The target was the Activator of Hsp90 ATPase homologue 1/2-like C-terminal domain-containing protein from Streptomyces.

Target sequence: MATTEATAPDPPADGHVGDPVPGVRHDTFTVGLHLAAPASAVFEAFADTSIRRRWSKLPGRHVSYENDFTVGGGETASSLFPVPGAAPERLGYESRYLDITPDSRIVYTYTARVDDVPRWTSLVTVELLPEAAGTQLRWVEQAAFLTASAEPDHDLPHLRGATRLRLNGLAAALRPGPGRAG

Starting minibinder sequence: MIENVDFDDIMEVFFYADFLVARKIRKGLAKGKTEKELYREALEYVKGYMSPDQYREVKKELDEYLKFLR

All structures and effects described here were predicted, and none came from a binding experiment.

The first design changed Y to F at position 65, in binder helix 3, where the tyrosine lay against target L165 and N168. Predicted affinity increased, and the substitution was carried forward. F65 contacted target G161, R164 and L165, and binder F68 reached target V31. Without its hydroxyl, the ring probably fitted the nonpolar part of this target helix better.

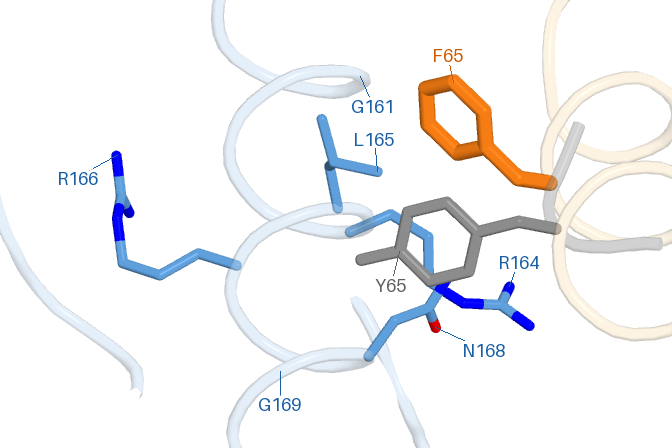
Y to F at position 65, with the old side chain gray, the new one orange and target residues, including G161, R164, L165 and N168, blue. Only one of the repeated predictions is pictured each time, with dashes for its possible hydrogen bonds; the text follows the consensus of the predictions, so the two can differ.

The second design combined Y to M at position 16, D to L at position 18 and A to G at position 30. In helix 1, Y16 had touched target F81 and hydrogen-bonded to the P82 backbone, while D18 bonded to target H158. The backbone of loop residue A30 had bonded to target E151. Computed binding went down sharply. The binder shifted and all three hydrogen bonds disappeared, a plausible cause that could not be assigned to one substitution.

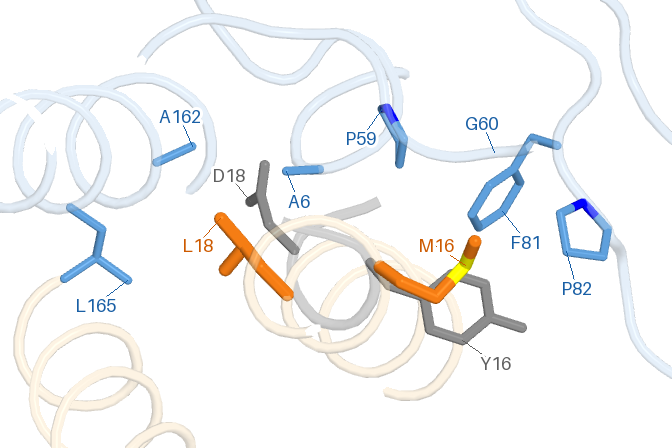
Y to M at position 16 and D to L at position 18, near target F81, P82, A162 and L165.

Next came D to S at position 18 alone. Besides bonding to target H158, the aspartate had rested against A162 and L165. This design was predicted to bind far worse. Serine reached H158 only through its backbone and lost the packing, suggesting that the aspartate side chain mattered.

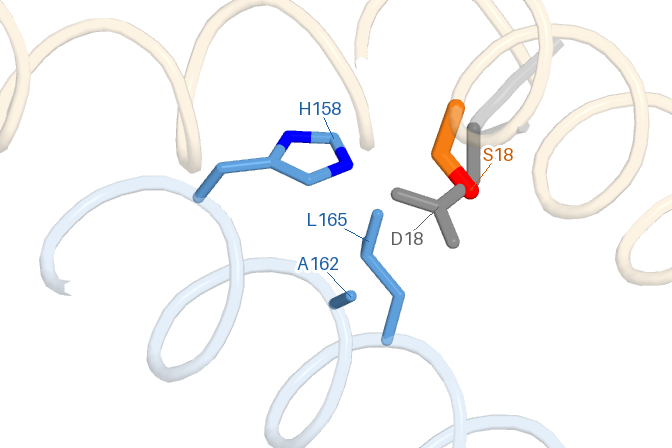
D to S at position 18, with target H158, A162 and L165.

F to W at position 19 enlarged a helix 1 ring that sat against target L58, P59, F81 and L91. Predicted affinity was essentially unchanged, and phenylalanine stayed. Tryptophan touched the same residues, so this hydrophobic patch apparently accepted extra bulk without rewarding it.

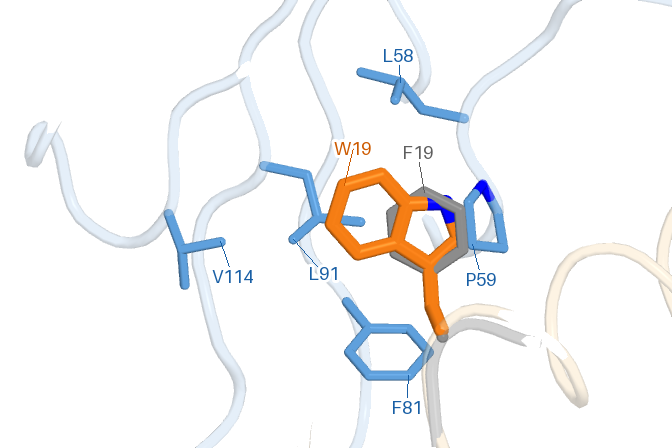
F to W at position 19, among target L58, P59, F81 and L91.

The fifth design joined M to D at position 11 and R to I at position 26, both in helix 1, with F back to Y at position 65. M11 had touched target G169, R26 had formed a salt bridge with target E89, and F65 had covered target G161, R164 and L165. The predicted effect was strongly negative, and no reliable binding arrangement emerged. Adding charge at a packing site and removing a salt bridge may have compounded the return to tyrosine.

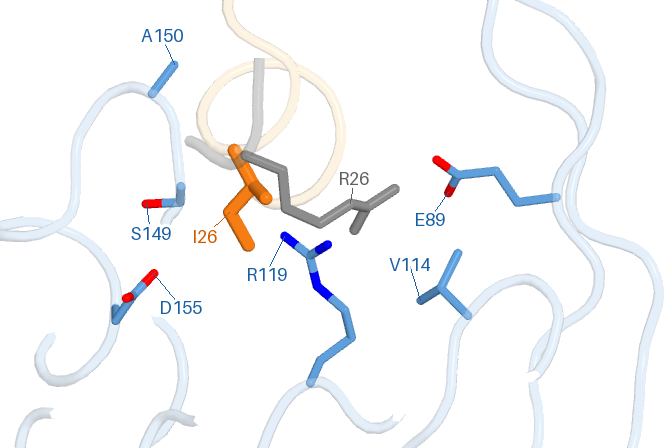
R to I at position 26, near target E89, V114, R119 and A150.

K to Y at position 24 replaced a helix 1 lysine that only grazed target E151. The design came out far behind in the prediction. Tyrosine found no lasting partner, the binder moved, and contacts from binder A30, F65 and F68 were lost. The lysine's marginal contact did not explain so large an effect.

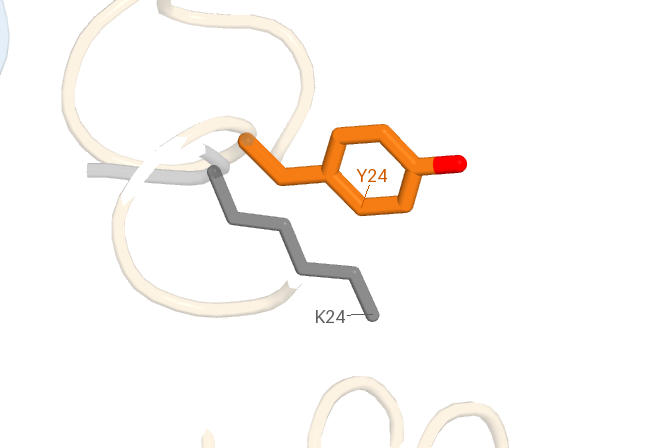
K to Y at position 24, with no target residue near enough to be shown.

The seventh design carried N to G at position 4, F to L at position 19 and E to L at position 35. N4, in the opening loop, had made no consistent contact, and F19 had occupied the hydrophobic patch. E35, in helix 2, had hydrogen-bonded to target H154 and touched P157 and H158. Computed binding went up, making this the best design so far.

G4 formed a backbone hydrogen bond with target G60, while binder I2 and E3 reached target P82 and R61, respectively. L19 still touched target P59, F81 and L91, and L35 retained target P157 and H158. Glycine's flexibility may have let the loop settle onto the target, although no substitution was tested separately.

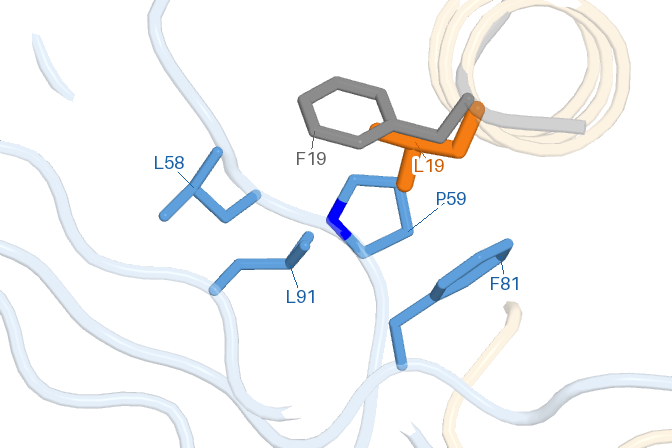
F to L at position 19, with target L58, P59, F81 and L91.

On that background, D to N at position 18 was combined with L to P at position 20 and L to V at position 35. D18 had bonded to target H158, L20 had touched target F81 and P84, and L35 had met target P157 and H158. Predicted affinity decreased steeply, and the binder could not be placed with confidence. Proline may have disrupted helix 1, and losing the aspartate's charge may also have contributed.

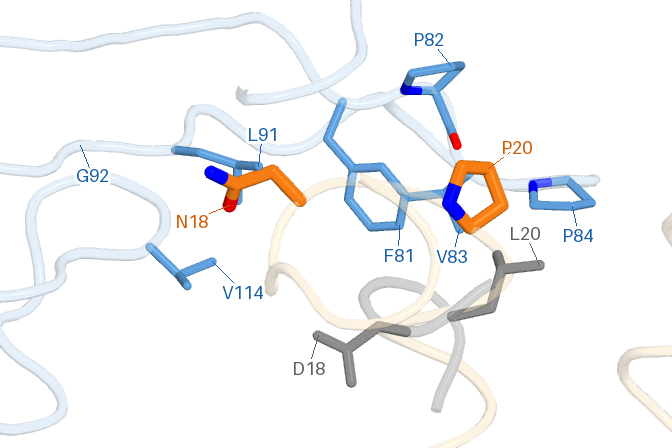
D to N at position 18 and L to P at position 20, overlaid on the earlier design's pose, with target F81, P82, V83 and P84.

G to P at position 48 altered a binder loop residue with no regular target contact. Computed binding stayed about level, and the substitution was not retained. Proline also stayed clear of the target, probably explaining the neutral result.

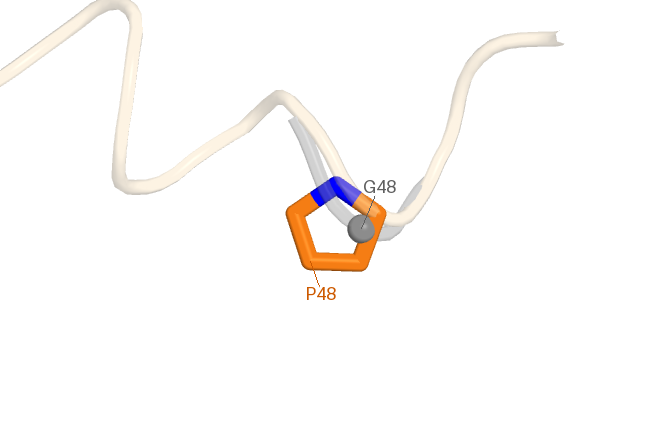
G to P at position 48, with no target residue within drawing range.

The tenth design changed D to W at position 18, where aspartate contacted target H158 and L165. It was predicted to bind much worse than the best design so far. Tryptophan still hydrogen-bonded to H158 and added packing, but binder F15 lost target W55, and binder F65 lost target R164. Together with the other replacements here, this suggested a need for a compact, negatively charged side chain, beyond hydrogen bonding alone.

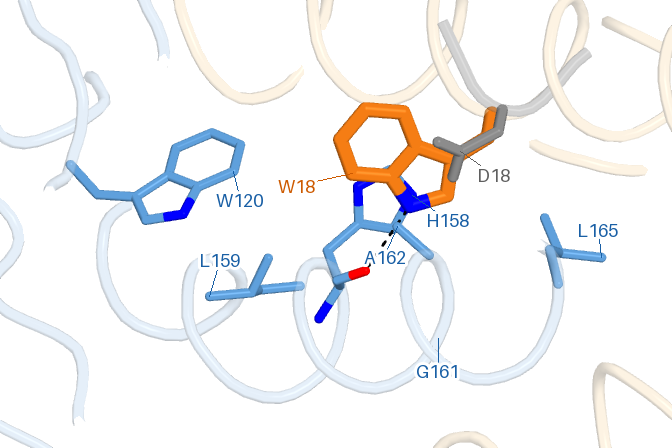
D to W at position 18, near target H158, A162 and L165.

I to W at position 25 affected a helix 1 residue that lay against target E151, H154 and H158 and made backbone hydrogen bonds with target A150 and E151. The predicted effect was large and negative. Tryptophan preserved these contacts and added a bond to H154, but binder E12, F15 and L19 lost target P59, W55 and L91, respectively. Its bulk may have loosened the rest of the helix.

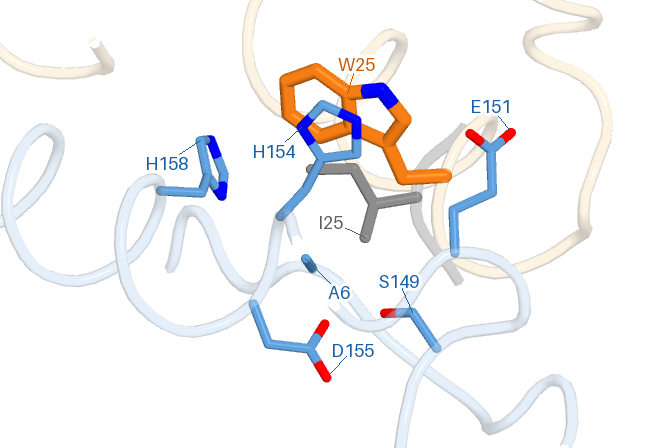
I to W at position 25, with target E151, H154 and H158.

D to E at position 9 lengthened a loop side chain that merely brushed target K57. Computed binding went down markedly, leaving no dependable model of the complex. The contacts offered no explanation for this response to a conservative substitution.

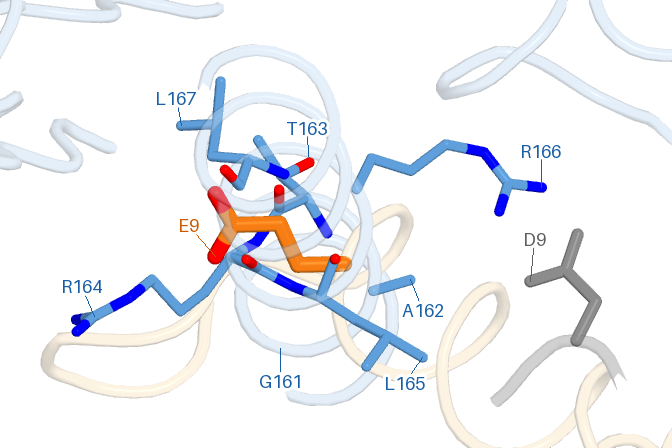
D to E at position 9, superimposed on the earlier design's pose, with target residues G161 through L167.

Another design combined E to Y at position 12, R to K at position 23 and R to K at position 26, all in helix 1. E12 had formed a salt bridge with target K57, and both arginines had paired with target E89. It fell far behind in the prediction, and its placement was uncertain. Tyrosine lacks glutamate's charge, and lysine lacks arginine's broad hydrogen-bonding group, so either kind of change could have been responsible.

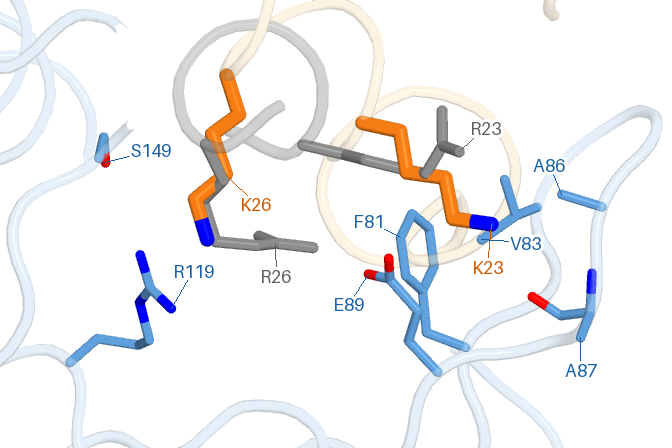
R to K at positions 23 and 26, laid over the earlier design's pose, with target F81, V83, E89 and R119.

L to F at position 20 put a ring where the helix 1 leucine met target F81 and P84. Predicted affinity decreased. Phenylalanine kept both partners, but contacts were lost elsewhere, including binder I2 with target P82 and binder I25 with target A150. The larger side chain possibly disturbed the seating of the helix.

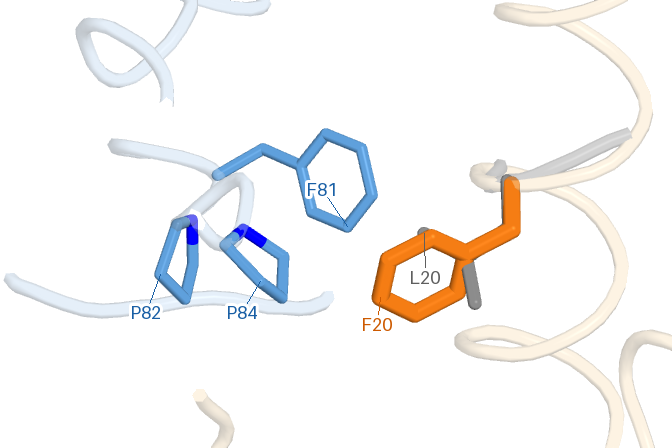
L to F at position 20, beside target F81, P82 and P84.

F to L at position 14 removed a helix 1 ring that leaned on target L165. This design came out ahead in the prediction, and the substitution was kept. Leucine still touched L165, while a backbone hydrogen bond to target E151 passed from binder K31 to L29. The smaller residue may have fitted more easily, though the contacts gave no clear reason.

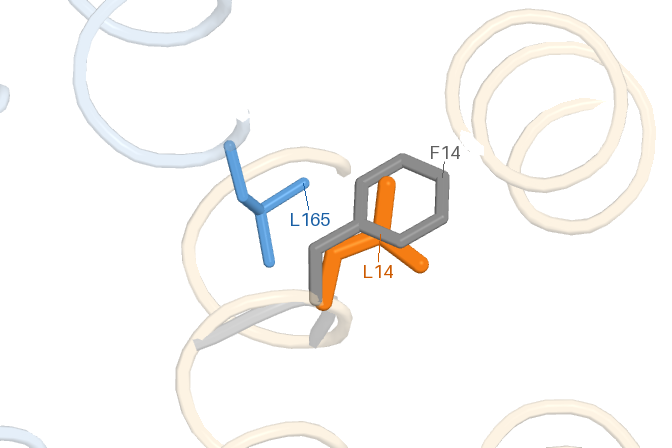
F to L at position 14, beside target L165.

This design was the best overall and was predicted to bind far better than the start. It carried N to G at position 4, F to L at positions 14 and 19, E to L at position 35 and Y to F at position 65.

Final sequence: MIEGVDFDDIMEVLFYADLLVARKIRKGLAKGKTLKELYREALEYVKGYMSPDQYREVKKELDEFLKFLR

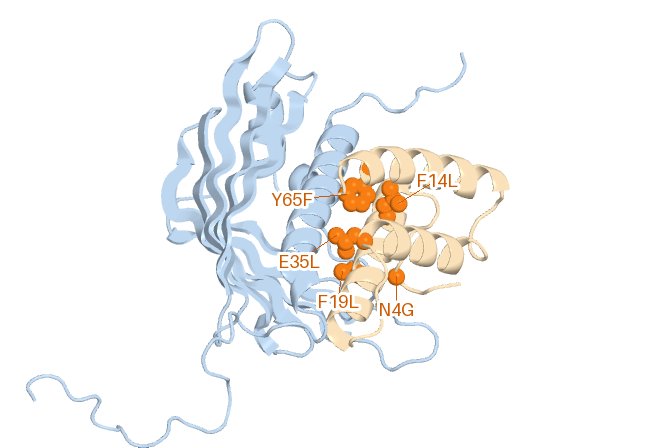
The final complex, with the target pale blue, the binder pale orange and side chains differing from the start as orange spheres.

Overall, the predictions favored an interface built on binder helix 1, with moderately sized hydrophobic residues: L14 against target L165, L20 against target F81, and I25 against target H154 and H158. Position 19 accepted leucine or an aromatic ring on the patch around target P59, F81 and L91. In helix 3, phenylalanine was preferred to tyrosine at position 65.

The clearest polar preference was aspartate at position 18, beside target H158. Combined substitutions gave less direct support for E12 opposite target K57, R23 and R26 opposite target E89, Y16 at target P82, a flexible G4 near target G60, and L35 on target P157. The predictions argued against tryptophan at positions 18 and 25, phenylalanine at position 20 and probably proline within helix 1. They also favored leaving binder D9 and K24 in place, despite their modest contact with the target.